The target, a YtkA-like domain-containing protein from Myxococcota: MAAKRAAGVFALALLLATACGDAASDEATLGTLQNDGPVRVSSQARVDVELRPTAPIKLGKNTVVVSFPANAHVELASASALMPAHGHGSPAPKIERGDEGEFLIRDLVLYMSGRWELRLGLRVDARDDEVIVAVDVP

The starting design, a 66-residue minibinder: MSREERERRAREQNAFDRRVAEGFVDLLKALKRLGLLESLSEDDQDRLYQAFYAARYRPFQAAQAQ

Computed backbone of the complex, before any changes:
């Protein structure tokens, strides 16, 4: 029972995880919205997502462009932001369809300084998926 | 209650929440202009938000009951 779980697969996974650890460090740095530069993350179902604020993230209204790979058949179905430390969120922003594979999150009101989570609900070929991205508001 | 009525109430609640959030941003910006925002911890801001929200919520509920 325990031997098959511990010996072969665990050791190989640790070696692969170590190699990916350095890449994860760079991805973690890229995984927080705080400037107007792009952030690239993967969804729970491994869909590549790029988020680009149209201006540096600030207290008040923010606009974020969300891009998916061409021909990925992805819809941005919902967006919400909450502060994990306080357990409450912002009002639902507006979602507008842009060019192919692009959506615009408008009127994202971040009304307190600190760490937020932007949670995106995706629809991929009629299946639900999710992306969570940290957002720092100065 | 019908599905249409639930959806309308959800839209009205979201509109209220937006007005509160936008008003609170204005309050924090005013505090910043007065040099007071930097002295508020994140917890202080949260408590202020809760009070700000509560003060507006009761009139909002009353208006919906009419």
């Amino acid at each position: 029972m325990a031997a098959k779980r511990a010996a072969g697969v665990f050791a190989l996974a640790l070696l692969l995880a170590t190699a990916c650890g350095d890449a994860a460090s760079d991805e973690a740095t890229l995984g927080t919205l705080q400037n107007d530069g792009p952030v690239r993350v993967s969804s729970q179902a491994r869909v590549d997502v790029e988020l680009r604020p149209t201006a540096p993230i600030k207290l008040g209204k923010n606009t974020v462009v969300v891009s998916f790979p061409a021909n990925a058949h992805v819809e941005l179905a919902s967006a919400s932001a909450l502060m994990p430390a306080h357990g409450h969120g912002s009002p639902a922003p507006k979602i507008e369809r842009g060019d192919e594979g692009e959506f615009l999150i408008r009127d994202l009101v971040l009304y307190m300084s600190g760490r937020w989570e932007l949670r995106l609900g995706l629809r991929v070929d009629a299946r639900d998926d999710e992306v969570i991205v940290a957002v720092d508001v100065p | 209650m019908s599905r249409e009525e639930r959806e309308r109430r959800a839209r009205e609640q979201n509109a209220f929440d937006r007005r509160v959030a936008e008003g609170f941003v204005d309050l924090l910006k005013a505090l910043k202009r007065l040099g007071l925002l930097e002295s508020l911890s994140e917890d202080d801001q949260d408590r202020l938000y809760q009070a700000f929200y509560a003060a507006r919520y009761r009139p909002f509920q009353a208006a919906q009951a009419q």

The binder met the target with two helices. Helix 1 lay across a largely nonpolar surface formed by target Leu59, Gly60, Pro91 and Tyr111, with polar contacts to Lys61, Ala92 and Asp107. Helix 2 faced target His86, His88 and the stretch from Tyr111 to Ser113.

All structures and outcomes here were computed, and none was tested in the laboratory. Each round mutated the best binder so far, called the parent, and was judged against it.

## Round 1: position 14

Mutating Asn14 to Leu, in helix 1, gave a large predicted loss, and the binder could no longer be placed reliably. Asn14 had hydrogen-bonded to the backbone of target Ala92. A leucine side chain cannot make that bond, which may have helped anchor the helix.

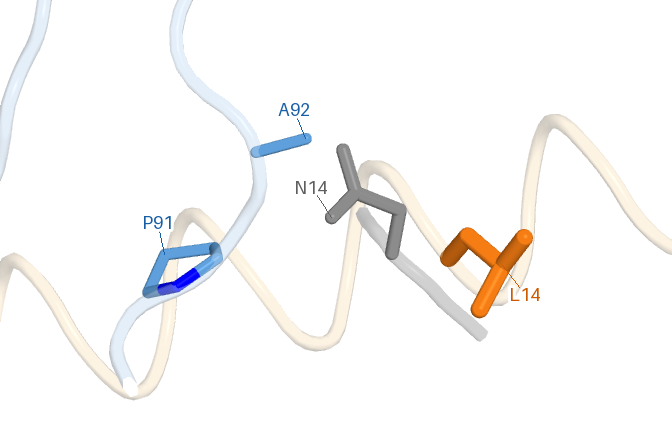
Asn14 to Leu, overlaid on the parent's pose near target Pro91 and Ala92, with the old side chain gray, the new one orange and target residues blue. Here and below, any dashes link polar atoms that lie close in one sampled model; the text goes by what most predictions agree on, which may be fewer bonds.

## Round 2: position 37

Leu37 to Arg, in the loop between the helices, was favored by the calculation and became the parent. The leucine had made no lasting contact, whereas arginine hydrogen-bonded to target Ser113 and the backbone of Pro138. Binder Phe24 also gained packing against target Met112. A long hydrogen-bond donor apparently let the loop join the interface.

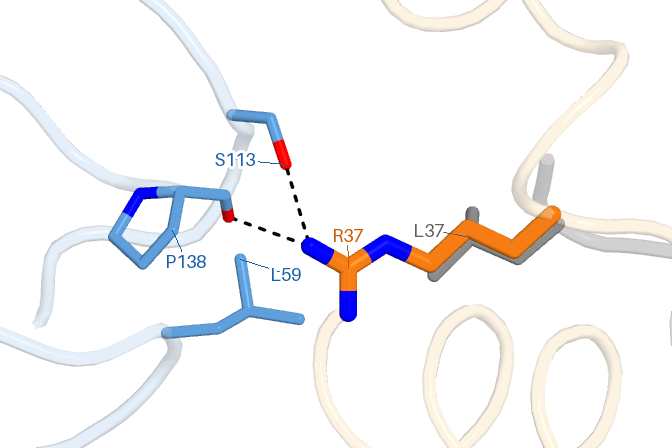
Leu37 to Arg, with target Leu59, Ser113 and Pro138.

## Round 3: positions 24, 28, 42 and 49

Phe24 to Gly, Leu28 to Phe, Glu42 to Asp and Tyr49 to Lys together had a strongly negative predicted effect, leaving no dependable pose. In the parent, Phe24 and Tyr49 both rested against target Tyr111, Leu28 met Leu59, and Glu42 hydrogen-bonded to His86. Removing both aromatic rings probably cost nonpolar packing, though no mutation could be blamed individually.

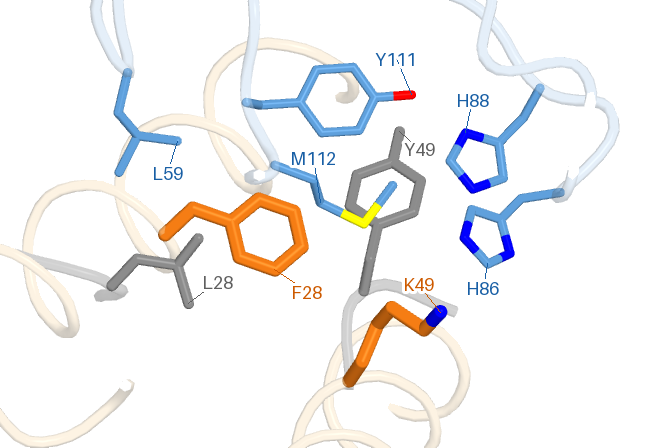
Tyr49 to Lys and Leu28 to Phe, overlaid on the parent's pose near target Leu59, His88 and Tyr111.

## Round 4: positions 21, 24 and 29

With Ala21 to Phe, Phe24 to Ser and Lys29 to Glu, the binder was predicted to bind far more weakly, and its placement became uncertain. Ala21 had fitted against target Pro91 and Tyr111, where a ring might be too bulky. Serine could hardly replace Phe24 over target Tyr111 and Met112. Lys29 had only grazed target Leu59.

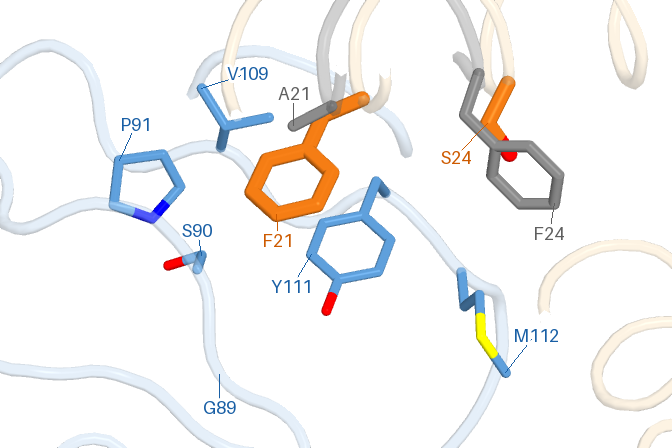
Ala21 to Phe and Phe24 to Ser, with target Pro91, Val109, Tyr111 and Met112.

## Round 5: position 45

The calculation disfavored Gln45 to Arg, in helix 2. Glutamine had packed against target Met112 and hydrogen-bonded to the backbone of Ser113. Arginine lost that bond and merely brushed Met112. New packing by binder Asn14 and Ala21 did not compensate, suggesting that glutamine's size and amide group suited this spot.

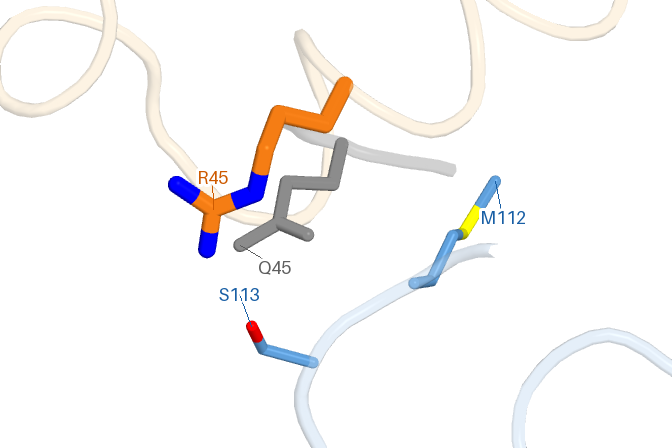
Gln45 to Arg, with target Met112 and Ser113.

## Round 6: positions 18, 22 and 53

Arg18 to Met, Glu22 to Leu and Tyr53 to Arg brought a predicted gain, and all were carried forward. Arg18's hydrogen bonds to the backbone of target Ala92 and Asp107 disappeared, as did Glu22's salt bridge with Lys61. Instead, Met18 packed against target Pro91 and Val109, and Leu22 against Lys61 and Val109. Binder Asn14, Asp17 and Ala21 added packing, while position 53 stayed out of contact.

Exposed polar bonds compete with water, so covering nonpolar Val109 may have been worth more, although the mutations were not tested separately.

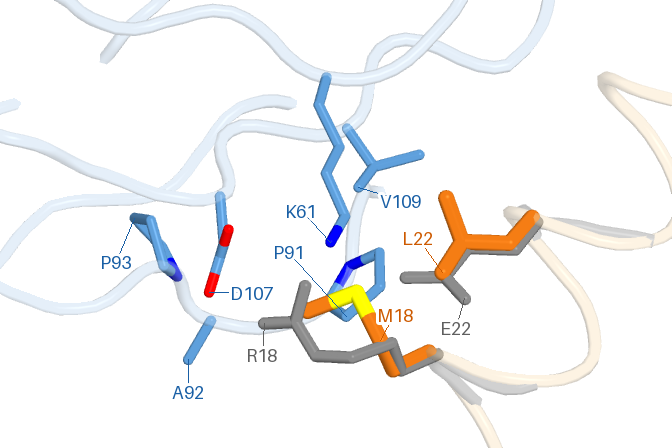
Arg18 to Met and Glu22 to Leu, with target Lys61, Pro91, Ala92, Asp107 and Val109.

## Round 7: positions 21, 22, 29 and 42

Ala21 to Leu, Leu22 to Phe, Lys29 to Gln and Glu42 to Asp produced a large predicted loss. Leu21 and Phe22 kept their predecessors' partners, Gln29 remained marginal, and Asp42 held target His86 only by a backbone hydrogen bond. The binder shifted, pulling its Asn14 off target Ala92 and its Asp17 off Pro91. The bulkier side chains may have levered helix 1 away.

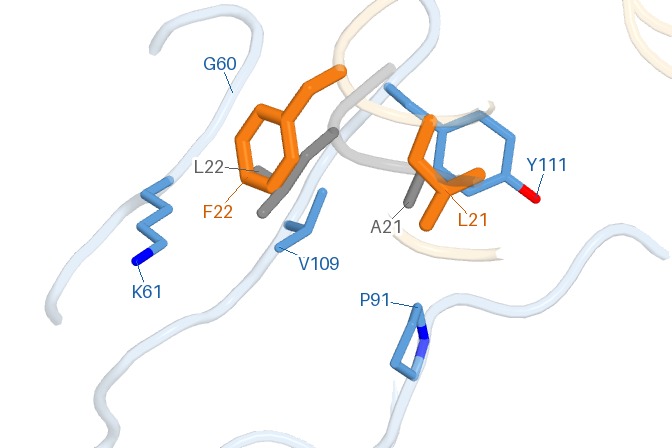
Ala21 to Leu and Leu22 to Phe, with target Lys61, Pro91, Val109 and Tyr111.

## Round 8: positions 46, 49 and 51

For Asp46 to Ser, Tyr49 to Phe and Ala51 to Glu, all in helix 2, the predicted effect was strongly negative, with no trustworthy pose. Asp46 had hydrogen-bonded to target His88, and Tyr49 had packed against His88, Tyr111 and Met112. Ala51 had made no stable contact. These contacts did not reveal which mutation was responsible.

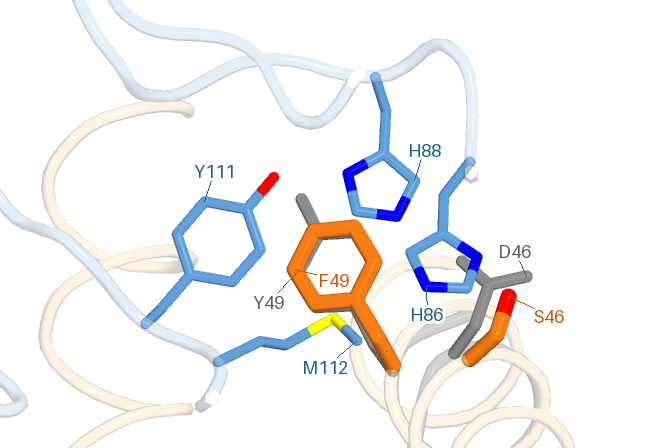
Tyr49 to Phe and Asp46 to Ser, overlaid on the parent's pose near target His86, His88, Tyr111 and Met112.

## Round 9: positions 24, 28 and 49

The combination of Phe24 to His, Leu28 to Tyr and Tyr49 to Phe was heavily disfavored by the calculation, which found no convincing placement. Histidine offered a smaller, more polar ring where Phe24 had covered target Tyr111 and Met112. Tyrosine added bulk where Leu28 had met target Leu59. Either could have disturbed the fit.

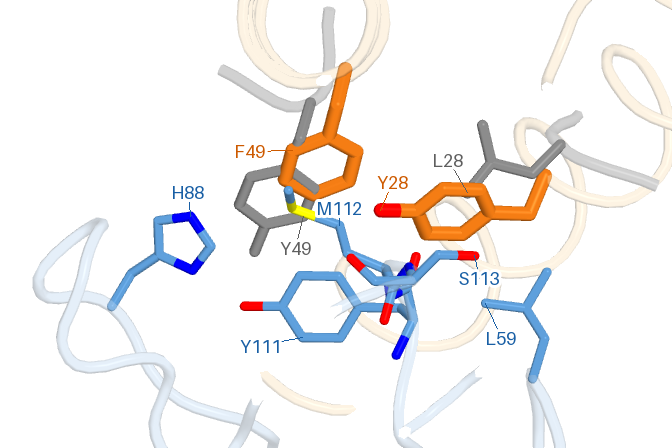
Leu28 to Tyr and Tyr49 to Phe, overlaid on the parent's pose near target Leu59, His88 and Tyr111.

## Round 10: position 49

Tyr49 to Phe alone left predicted binding essentially unchanged, and the parent was retained. The ring still packed against target His88 and Tyr111, though no longer Met112. The hydroxyl therefore seemed dispensable, and this mutation by itself could not account for rounds 8 and 9.

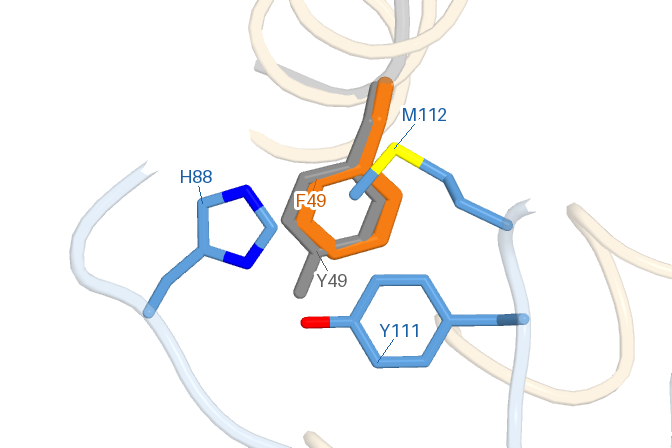
Tyr49 to Phe, with target His88, Tyr111 and Met112.

## Round 11: positions 28, 29 and 45

A large predicted loss followed Leu28 to Ile, Lys29 to Met and Gln45 to His. Ile28 still packed against target Leu59, and Met29 touched it as lightly as lysine had. The clearest difference was that His45 lacked glutamine's hydrogen bond to the backbone of target Ser113. This echoed round 5, although the other mutations may have contributed.

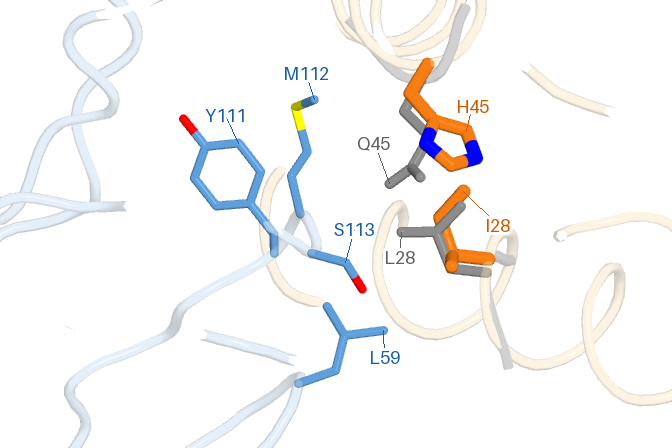
Leu28 to Ile and Gln45 to His, with target Leu59, Met112 and Ser113.

## Round 12: positions 17, 32, 46 and 49

The variant with Asp17 to Glu, Lys32 to Glu, Asp46 to Ser and Tyr49 to Phe was predicted to bind more tightly and became the parent. Ser46 preserved the hydrogen bond to target His88 and now packed against it as well as His86. Binder Gln50 also reached His88, perhaps because the smaller serine allowed a closer approach. Phe49 kept tyrosine's partners, Glu17 stayed on target Pro91, and position 32 remained out of contact.

Ser46 and Phe49 had also appeared in round 8. Either Ala51 to Glu was harmful there, or the new glutamates at 17 and 32 compensated here.

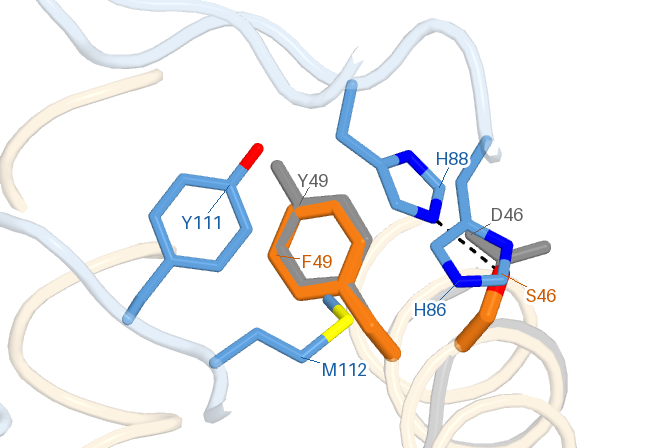
Tyr49 to Phe and Asp46 to Ser, with target His86, His88, Tyr111 and Met112.

## Round 13: positions 21, 22, 24 and 29

Ala21 to Arg, Leu22 to Lys, Phe24 to Tyr and Lys29 to Leu were strongly disfavored by the calculation, and the pose became unreliable. Ala21 and Leu22 had covered target Val109. Long, positively charged replacements would probably suit that nonpolar patch poorly, especially beside target Lys61. Any cost of the added hydroxyl at 24 could not be separated out.

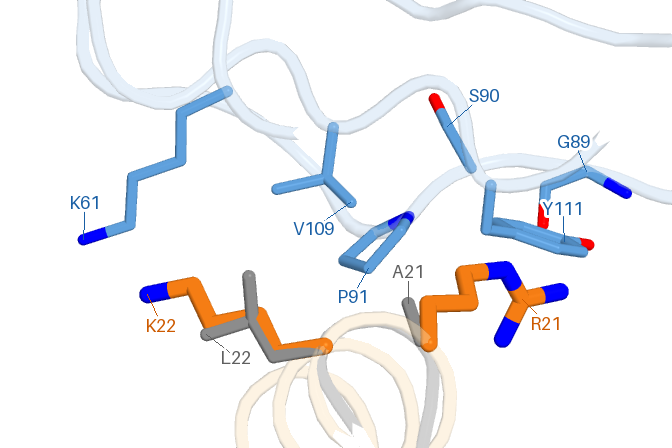
Ala21 to Arg and Leu22 to Lys, overlaid on the parent's pose near target Lys61, Pro91, Val109 and Tyr111.

## Round 14: positions 45, 50 and 55

Gln45 to Glu, Gln50 to Lys and Ala55 to Pro gave a predicted loss. Glu45 kept the hydrogen bond to the backbone of target Ser113 but lost the packing against Met112, and binder Ala21 slipped off target Val109. Lys50 still met target His88. Pro55 made no lasting contact, but proline may have strained helix 2.

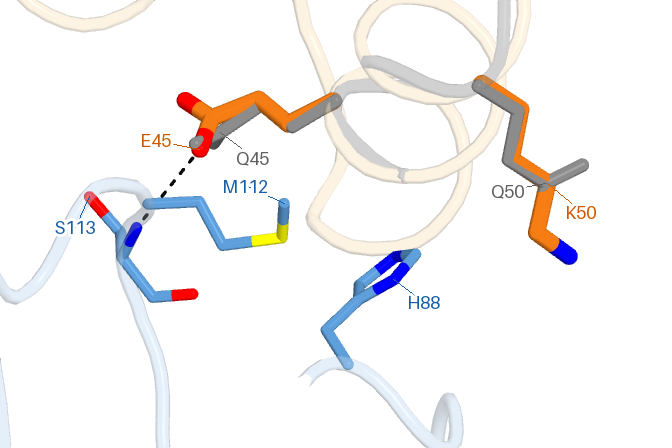
Gln45 to Glu and Gln50 to Lys, with target His88, Met112 and Ser113.

## Round 15: position 37

The predicted effect of Arg37 to Lys was about neutral, so arginine stayed. Lysine kept the hydrogen bond to target Ser113 but not the one to Pro138. Reaching Ser113 with a long, positively charged donor thus appeared sufficient.

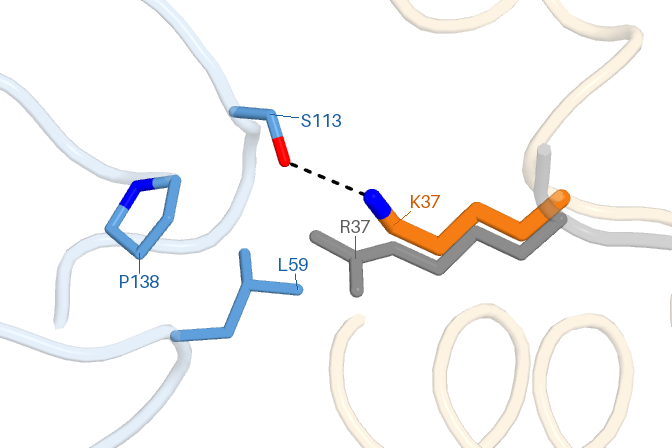
Arg37 to Lys, with target Leu59, Ser113 and Pro138.

## Round 16: positions 25, 28, 42 and 45

With Val25 to Asp, Leu28 to Ala, Glu42 to Asp and Gln45 to Pro, predicted binding was much weaker and no credible pose emerged. Asp25 put a charge where valine had packed against target Leu59, Gly60 and Tyr111. Positions 28 and 42 lost reach toward target Leu59 and His86, and proline removed the amide that had bonded to Ser113. Any of these could have contributed.

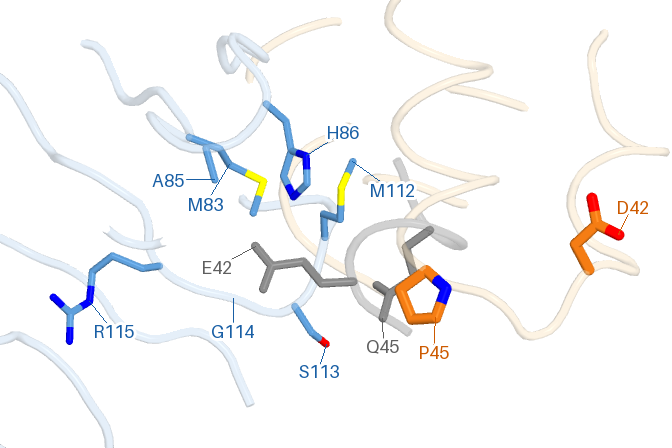
Glu42 to Asp and Gln45 to Pro, overlaid on the parent's pose near target His86, Met112 and Ser113.

The best design overall came from round 12 and retained the mutations of rounds 2 and 6. It showed a large predicted gain over the start, with a confidently modelled interface.

Its sequence: MSREERERRAREQNAFEMRVALGFVDLLKALERLGLRESLSEDDQSRLFQAFRAARYRPFQAAQAQ

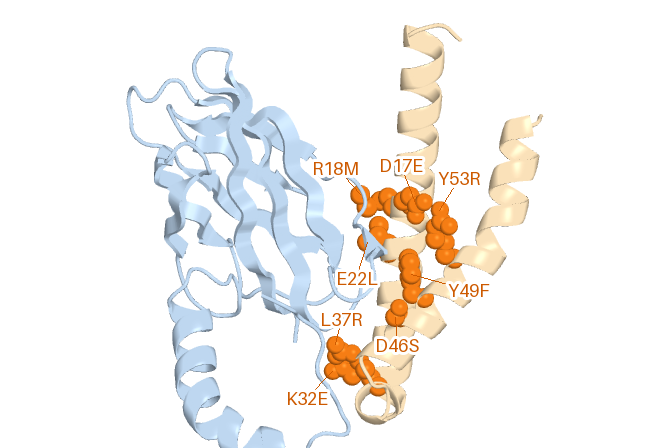
The final complex, with the target pale blue, the binder pale orange and side chains that differ from the start as orange spheres.

On helix 1, the predictions favored a nonpolar face: Met18 and Leu22 over target Val109, a small Ala21, and Phe24, Val25 and Leu28 against target Leu59, Tyr111 and Met112. Helix 2 was best served by an aromatic ring at 49, either Phe or Tyr, against target His88 and Tyr111.

Around this core, the calculations favored well-placed hydrogen bonds: binder Asn14 to target Ala92, Arg or Lys at 37 and Gln45 to Ser113, Glu42 to His86, and Ser46 to His88. The evidence was most direct at positions 14, 37, 45 and 49, which were mutated singly; the other preferences were inferred from combinations.

The predictions argued against bulk at 21, charge at 21 or 25, replacing Asn14, Phe24, Leu28 or Gln45, shortening Glu42, and putting proline in helix 2.